A nanobody against the insertion sequence accessory protein TnpB

The surface the nanobody covers is a shallow, mostly nonpolar patch on TnpB, where two strands, the end of a helix and a proline-rich loop meet, with a few acidic side chains at its edge. The target is the IS66 family accessory protein TnpB from a Polyangiaceae bacterium. Every structure and every change in binding described here was computed by a model that scores predicted interfaces; nothing was measured.

Target sequence: MLDLFIPRQINKVLIYPKPISMRWGTTRLRSFCADTLGVEPQPDMAFLFTNKKQDTLLLYLVSEDGDQTLMKKLDRGAFMVPTAQPDGPPFVSVRRSALSKLFR
Starting nanobody: QVQLQESGGGLVQAGGSLRLSCAASRSISSFKSMNWYRQPPGMQRELVATIRRSGSTTYADSVKGRFTISRDRARNTVYLQMNSLKPEDTGVYYCNAKGWFEPDTDGSGYWGQGTQVTVSS

Predicted structure:
């Protein structure tokens, strides 16, 4: 059962379906969202990343006063990464209510 | 911020060819689509060609068979090959990039400053 804190103002969760380094800081994450995902981070958005093993989640958020990351290491199981469409964006957009379905 | 820089415009005789280039300041793979528009003298800007992230393309009827949009993702550049040019193709050609959450309207997205194409008879 996935228990992940998502602030109330978030109405879109954007999931990157390929692994990234869990050591990336907010500066690199912001640049990655803008340059690779093609999305300027906004306060109503959260970005969700994982590692190759899919046992560590990195949530990236922006607010008016700065950026945040939240990291969660799963004790068991793996985060299920949805598949991006070939013709669509390089991410999968889900509503926050759908996040519970992303854990095996 | 995205910067788009067009080049390759100029004066050409009818029947001739030009290749326009549009260099982007970030990965063109990050956009929903890359587009060429043109503004003929005294007329409104019109869509000419689109290349989507998948590589699929569409064209205005007036340029089908004569113009080809293409891209080089490694160089972050989109091209418009214009063959069999007619005086009616005269205008300012604009490169345009549309993001994922932007509407699919003619005024949306990021724009270059344009390059003039003049086709003389």
């Amino acid at each position: 059962m996935l228990d992940l804190f998502i602030p109330r103002q978030i109405n879109k969760v954007l999931i990157y379906p390929k692994p990234i380094s869990m050591r990336w800081g907010t500066t690199r994450l912001r640049s990655f969202c803008a340059d690779t995902l093609g999305v300027e981070p906004q306060p109503d958005m959260a970005f969700l990343f994982t590692n190759k093993k899919q046992d560590t989640l990195l949530l990236y958020l922006v607010s008016e006063d700065g950026d945040q990351t939240l990291m969660k290491k799963l004790d068991r199981g793996a985060f299920m990464v949805p598949t991006a469409q070939p013709d669509g964006p390089p991410f999968v957009s889900v509503r926050r209510s759908a996040l519970s379905k992303l854990f095996r | 911020q995205v910067q788009l820089q067009e080049s390759g415009g100029g004066l050409v005789q009818a029947g001739g060819s030009l290749r326009l280039s549009c260099a982007a300041s970030r990965s063109i793979s990050s956009f929903k689509s890359m587009n060429w528009y043109r503004q003929p003298p005294g007329m409104q800007r019109e869509l000419v060609a689109t290349i989507r992230r998948s590589g699929s393309t569409t064209y205005a009827d007036s340029v089908k068979g004569r113009f080809t949009i293409s891209r080089d993702r490694a160089r972050n550049t989109v091209y418009l090959q214009m063959n069999s040019l007619k005086p009616e193709d005269t205008g300012v050609y604009y490169c345009n990039a549309k993001g994922w959450f932007e509407p699919d309207t003619d005024g949306s997205g990021y724009w270059g400053q344009g390059t003039q194409v003049t086709v003389s008879s």

Numbering runs sequentially along each chain, not by an antibody scheme. On the target, Lys12, Leu14 and Met45 lie in strands, Ala34 to Leu37 in a helix, and Gly38 to Glu40 and Pro86 to Phe91 in loops. The model could not place the starting nanobody reliably, so its contacts are unknown. It served as the first working design.

Variant 1. Ser30→Tyr in CDR1 was combined with Phe101→Ile in CDR3. What either old residue touched was unknown. Computed binding went down, and the working design stayed as it was. The new pose was no clearer, but the loss of an aromatic ring at 101 may have contributed.

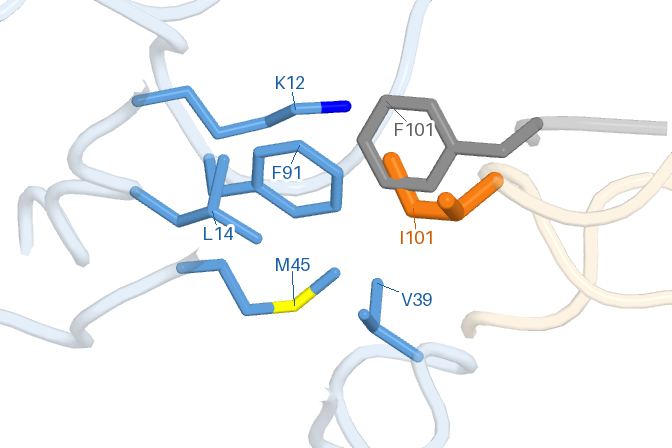
Phe101→Ile near target residues Lys12, Leu14, Val39, Met45 and Phe91, with the old side chain gray, the new one orange and the target blue. Dashes in these pictures mark polar contacts in a single prediction; some don't hold up in repeat predictions, and the text doesn't count them.

Variant 2. Arg53→Phe in CDR2 was paired with Trp100→Phe in CDR3, again with no reliable contacts for the old residues. The pair took computed binding down and was dropped. No dependable pose emerged; phenylalanine is smaller than tryptophan, which may have cost contact area at 100.

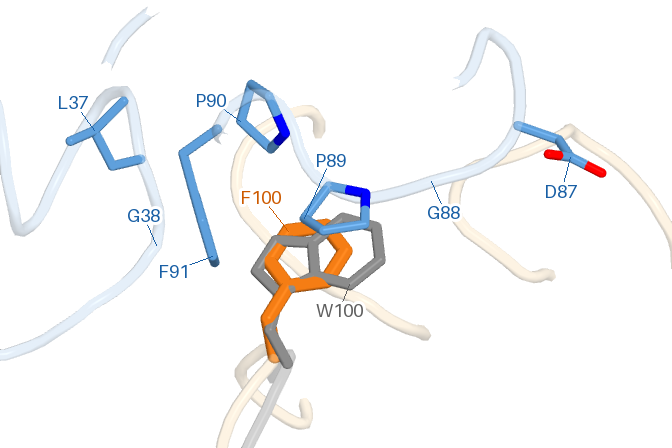
Trp100→Phe near target residues Leu37, Gly38, Asp87, Gly88, Pro89, Pro90 and Phe91.

Variant 3. Two neighbouring CDR3 mutations, Trp100→Phe + Phe101→Tyr, changed aromatic residues whose contacts were still unresolved. Down went computed binding once more, leaving the working design unchanged. With no trustworthy contacts before or after, the drop cannot be assigned to either ring.

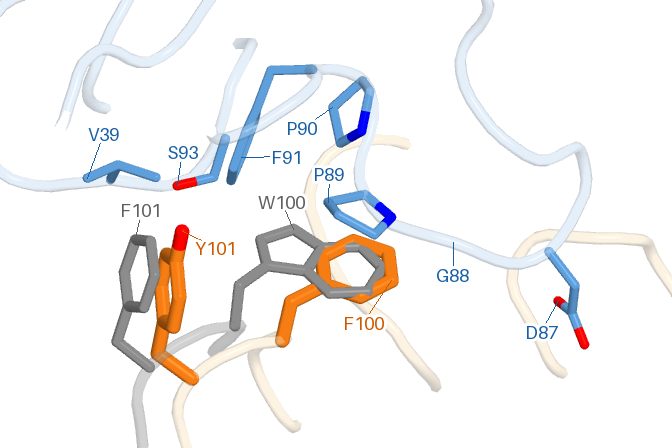
Trp100→Phe + Phe101→Tyr near target residues Val39, Gly88, Pro89, Phe91 and Ser93.

Variant 4. Arg53→Tyr in CDR2 came with Glu102→Asp in CDR3, which keeps the negative charge on a shorter side chain. The old contacts were unknown. Computed binding went down, so neither mutation was kept. The pose remained unclear; losing the positive charge at 53 is one possible cause.

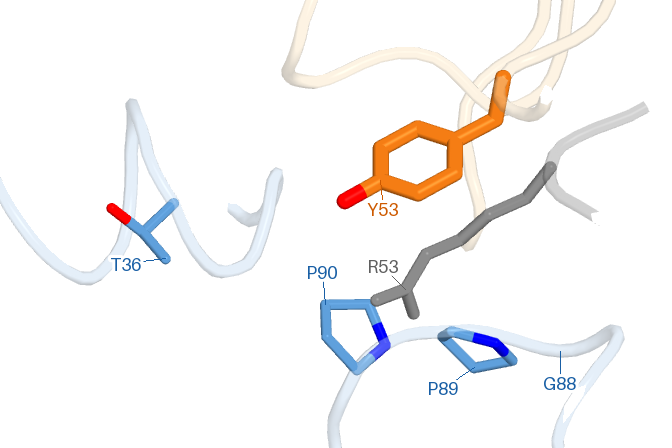
Arg53→Tyr near target residues Thr36, Gly88, Pro89 and Pro90.

Variant 5. Ser27→Ala in CDR1 and Ser54→Asn in CDR2 were small changes to residues without resolved contacts. Computed binding held level, and the working design stood. Here the model did show contacts, both marginal: Ala27 against the target's Asp35, and Asn54 against Asp87. Such slight touches fit the lack of change.

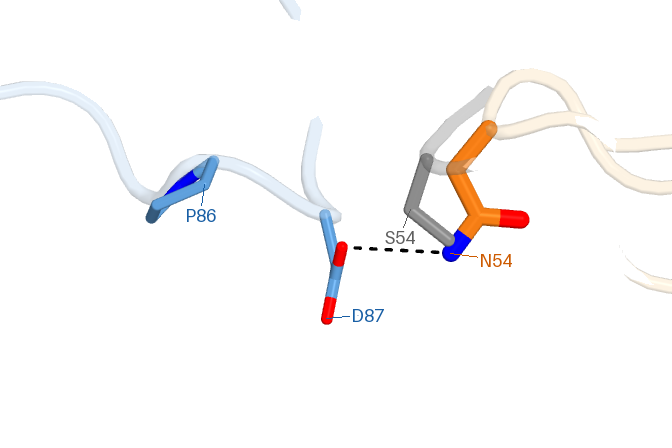
Ser54→Asn near target residues Pro86 and Asp87.

Variant 6. Arg26→Tyr in CDR1 joined Ser54→Asn. Neither original residue had a known partner on the target. Computed binding barely moved, and the mutations were not carried forward. Swapping a charged side chain for an aromatic one at 26 appeared tolerable in this pairing, though no dependable contacts explain why.

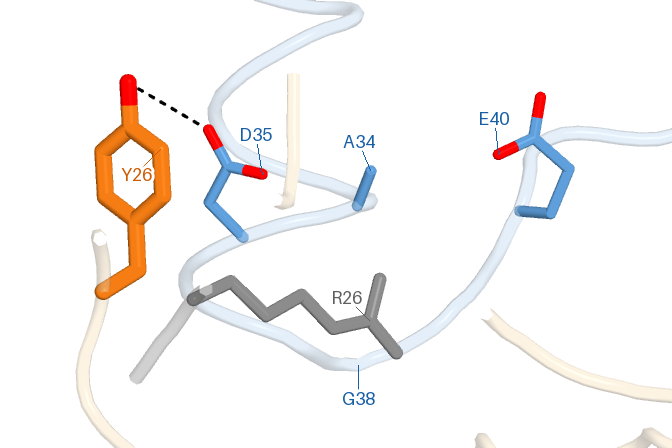
Arg26→Tyr near target residues Ala34, Asp35, Gly38 and Glu40.

Variant 7. Ser54→Asn was tried with Phe101→Arg, which put a positive charge in CDR3 in place of a ring. The old contacts were unresolved. This variant sent computed binding down and was set aside. Since Ser54→Asn had been neutral in two other pairings, the arginine is the likelier culprit, perhaps because its charge suits a nonpolar patch poorly.

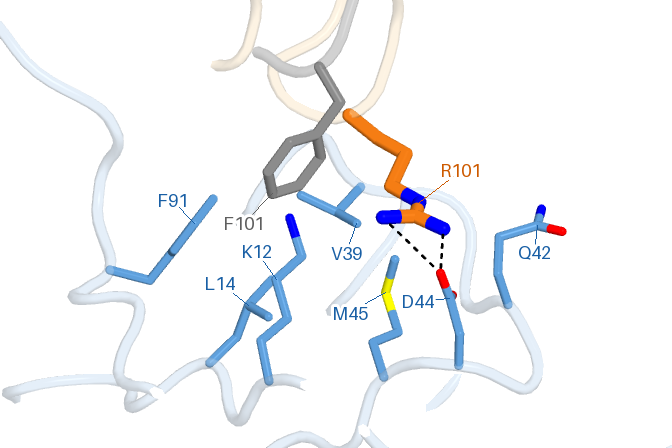
Phe101→Arg near target residues Lys12, Leu14, Val39, Met45 and Phe91.

Variant 8. Ser30→Tyr in CDR1 and Ser54→Ile in CDR2 replaced two small polar residues, contacts unknown, with bulkier ones. Computed binding went down; the working design remained in place. No reliable pose showed which change mattered, though added bulk may have been hard to accommodate.

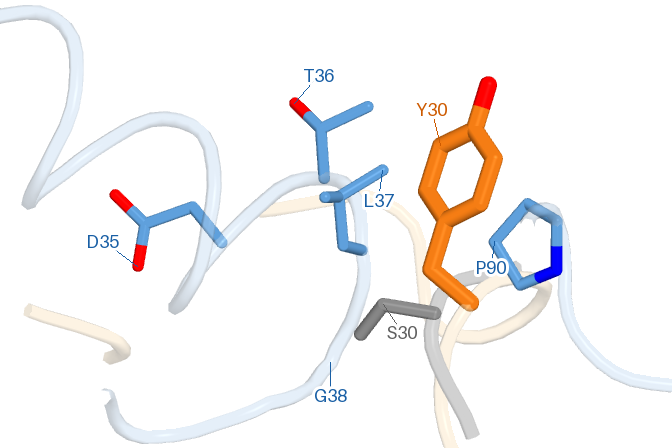
Ser30→Tyr near target residues Asp35, Thr36, Leu37, Gly38 and Pro90.

Variant 9. Arg26→Phe in CDR1 was made alongside Phe101→Trp in CDR3, with both starting residues lacking resolved contacts. Computed binding was essentially unchanged, so the working design was retained. Tryptophan preserves a large aromatic surface at 101, which may be why this replacement was tolerated.

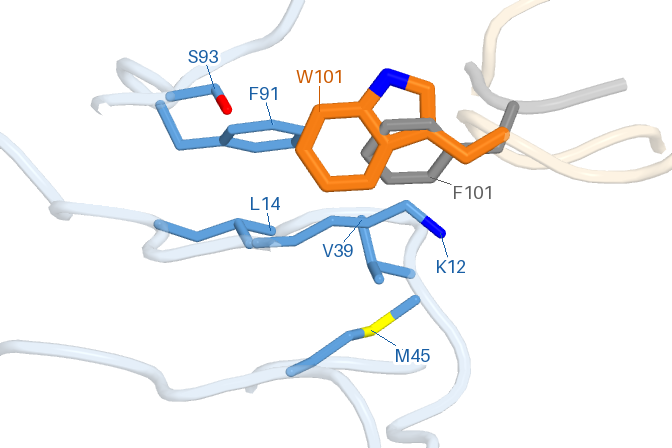
Phe101→Trp near target residues Lys12, Leu14, Val39, Met45, Phe91 and Ser93.

Variant 10. Ser30→Asn + Ser54→Thr exchanged two serines, of unknown contact, for other small polar residues. Computed binding stayed flat, and neither mutation was adopted. The chemistry changed little at either position, which probably accounts for the result, although the pose was still uncertain.

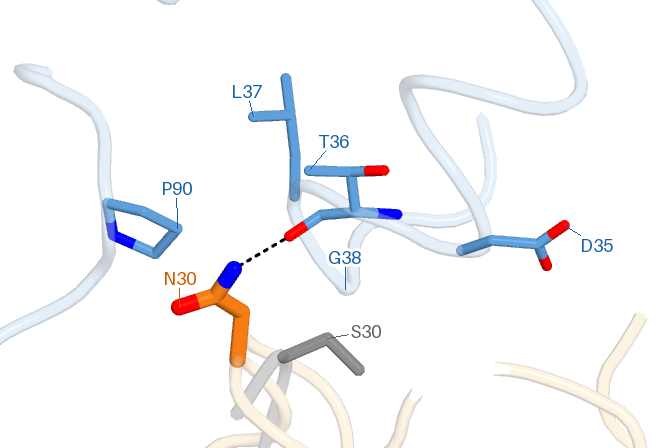
Ser30→Asn near target residues Asp35, Thr36, Leu37, Gly38 and Pro90.

Variant 11. Gly99→Lys and Glu102→Gln, both in CDR3, added a positive charge and removed a negative one. What the old residues touched was unknown. Computed binding went up, and both mutations entered the working design. Lys99 now packed against the target's Gly38 and formed a salt bridge with Glu40, while Gln102 lightly touched Glu40. A better charge match with Glu40 probably helped, but the two contributions cannot be separated.

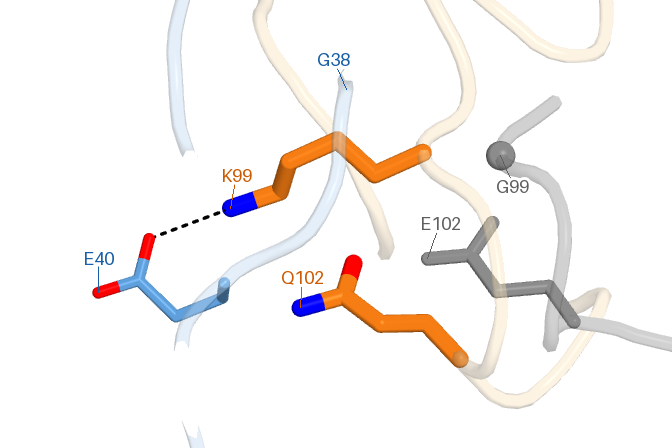
Gly99→Lys + Glu102→Gln near target residues Gly38 and Glu40.

Variant 12. Ser30→Leu + Gln102→Leu followed. Ser30 had packed against the target's Thr36, its side chain hydrogen-bonded to that residue's backbone; Gln102 had made only a slight contact with Glu40. Computed binding fell sharply, and the working design was kept. The reliable pose vanished too. Two greasy side chains in place of polar ones may have suited this edge badly, but the pair leaves the blame unassigned.

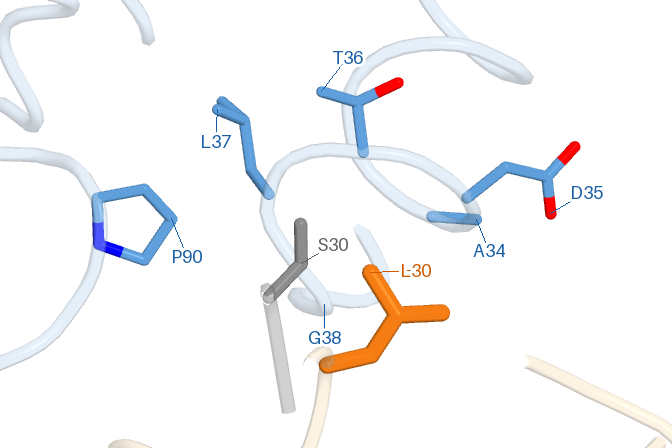
Ser30→Leu near target residues Asp35, Thr36, Leu37, Gly38 and Pro90.

Variant 13. Trp100→Phe + Phe101→Tyr returned, now with known contacts at stake. Trp100 had shared a backbone-to-backbone hydrogen bond with Gly38 and packed on Gly38, Val39, Gly88, Pro89 and Phe91. Phe101 had packed on Lys12, Leu14, Val39, Met45 and Phe91. There was a large drop in computed binding, so both aromatics stayed. No dependable pose survived; a smaller ring at 100 and a hydroxyl in a mainly nonpolar patch at 101 plausibly weakened the packing.

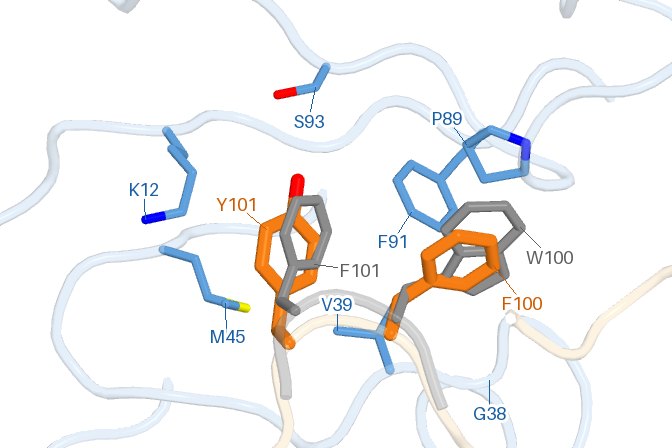
Trp100→Phe + Phe101→Tyr near target residues Lys12, Gly38, Val39, Met45, Pro89 and Phe91.

Variant 14. Ser30→Pro in CDR1 was combined with Tyr110→Asn late in CDR3. Ser30 had its packing and hydrogen bond at Thr36, and Tyr110 only grazed Ala34 and Asp35. Computed binding went up, and both mutations were carried forward. Pro30 still packed on Thr36 without the hydrogen bond, and Asn110 had no steady contact. Packing by Val2 on Asp35 and by Phe31 on Gly38 was also lost, so the contacts do not explain the gain.

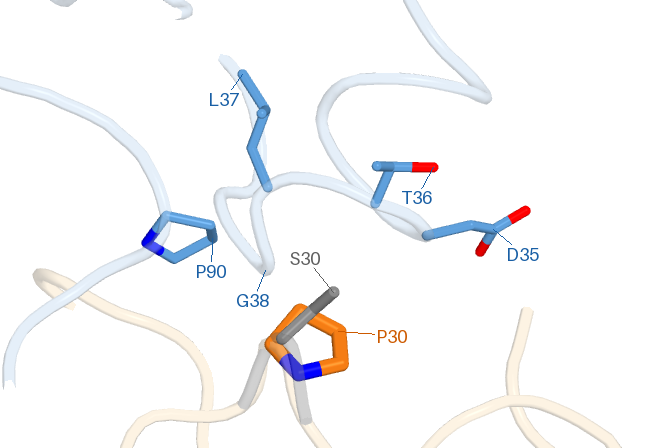
Ser30→Pro near target residues Asp35, Thr36, Leu37, Gly38 and Pro90.

Variant 15. Arg53→His was made together with Asn110→Tyr, a return to the earlier residue. Arg53's side chain had hydrogen-bonded to the target's Gly88 backbone and packed on Pro89 and Pro90, whereas Asn110 had touched nothing steadily. Computed binding went down, and the working design held. His53 only brushed Asp87, Gly88 and Pro89, and Tyr110 again grazed Ala34 and Asp35. Phe31 and Lys99 gained packing, on Gly38 and Glu40, without rescuing the variant. Histidine's shorter reach may be part of the reason.

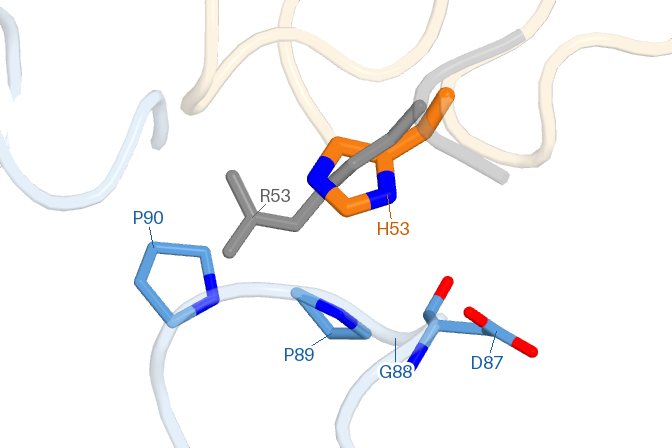
Arg53→His near target residues Asp87, Gly88, Pro89 and Pro90.

Variant 16. Arg26→Ile in CDR1 was joined by Asp106→Pro in CDR3. Arg26 had packed on the target's Asp35 and formed a salt bridge with it; Asp106 had no steady contact. Computed binding went up, and both mutations joined the working design. Ile26 kept the packing but not the salt bridge, Pro106 still touched nothing steadily, and Phe31 packed on Gly38. These contacts alone do not account for the gain; proline may have stiffened the CDR3 loop.

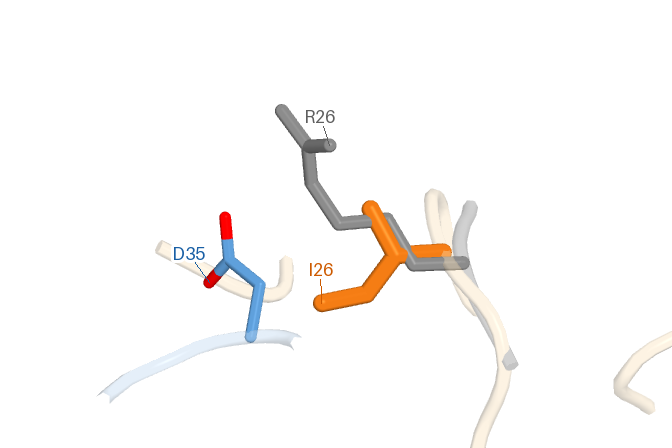
Arg26→Ile near target residue Asp35.

Variant 17. Pro30→Ser + Arg53→His reversed one adopted mutation and retried another. Pro30 had packed on Thr36, and Arg53's side chain had hydrogen-bonded to the Gly88 backbone. Computed binding was about the same, so the working design was not replaced. Ser30 packed on Thr36 and its side chain gained a hydrogen bond to the Asp35 backbone, and Lys99 gained one to the Ala34 backbone. Against that, His53 made only faint contacts, and Gln1, Phe31 and Ser54 lost theirs with Glu40, Gly38 and Asp87. Gains and losses may have roughly cancelled.

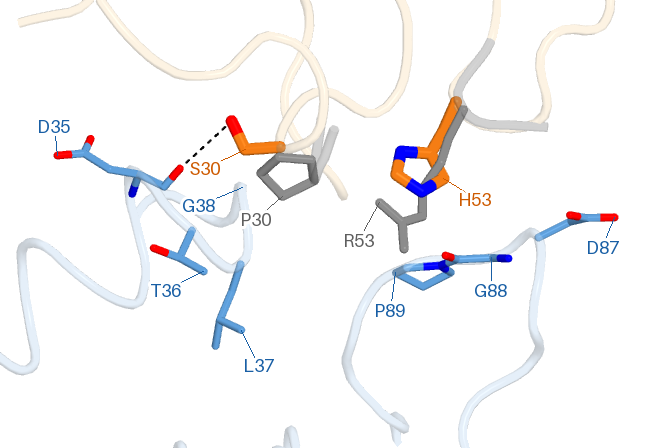
Pro30→Ser + Arg53→His near target residues Asp35, Thr36, Gly38, Asp87, Gly88 and Pro89.

The best design overall was therefore the one from variant 16, carrying Arg26→Ile, Ser30→Pro, Gly99→Lys, Glu102→Gln, Asp106→Pro and Tyr110→Asn. Its computed binding was far above the starting design's, with moderate confidence in the predicted interface.

Best design: QVQLQESGGGLVQAGGSLRLSCAASISISPFKSMNWYRQPPGMQRELVATIRRSGSTTYADSVKGRFTISRDRARNTVYLQMNSLKPEDTGVYYCNAKKWFQPDTPGSGNWGQGTQVTVSS

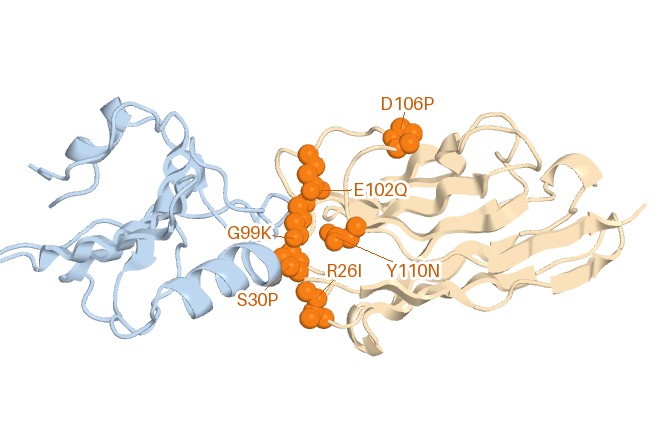
The whole final complex, with the target pale blue, the binder pale orange and the side chains that differ from the start shown as orange spheres.

What the predictions favor on this target is a CDR3 anchored by two large aromatics. Trp100 covers Gly38, Val39 and the Gly88 to Phe91 loop, and each variant with phenylalanine there lost ground, though always with a second mutation. Phe101 fills the patch formed by Lys12, Leu14, Val39, Met45 and Phe91; tryptophan was tolerated there, while variants with isoleucine, arginine or tyrosine fell. Beside them, a positive charge at 99 suits Glu40, and an uncharged polar residue at 102 looks sensible, though those two gains came together.

In CDR2, position 53 favors a long, polar side chain that can reach the Gly88 backbone. Phenylalanine and tyrosine appeared only in losing variants, and histidine gave one loss and one level result. Position 54, near Asp87, accepts small polar residues; isoleucine appeared only in a loss.

In CDR1, position 30 seems to want something compact against Thr36: proline, serine or asparagine rather than leucine or tyrosine, with the caveat that each was tested in company. Position 26 is more permissive, and its salt bridge to Asp35 seems dispensable. The benefits of asparagine at 110 and proline at 106 remain tentative, since neither makes a steady contact. Above all, the predictions advise against trimming the CDR3 aromatics or placing charge in the nonpolar patch beneath Phe101.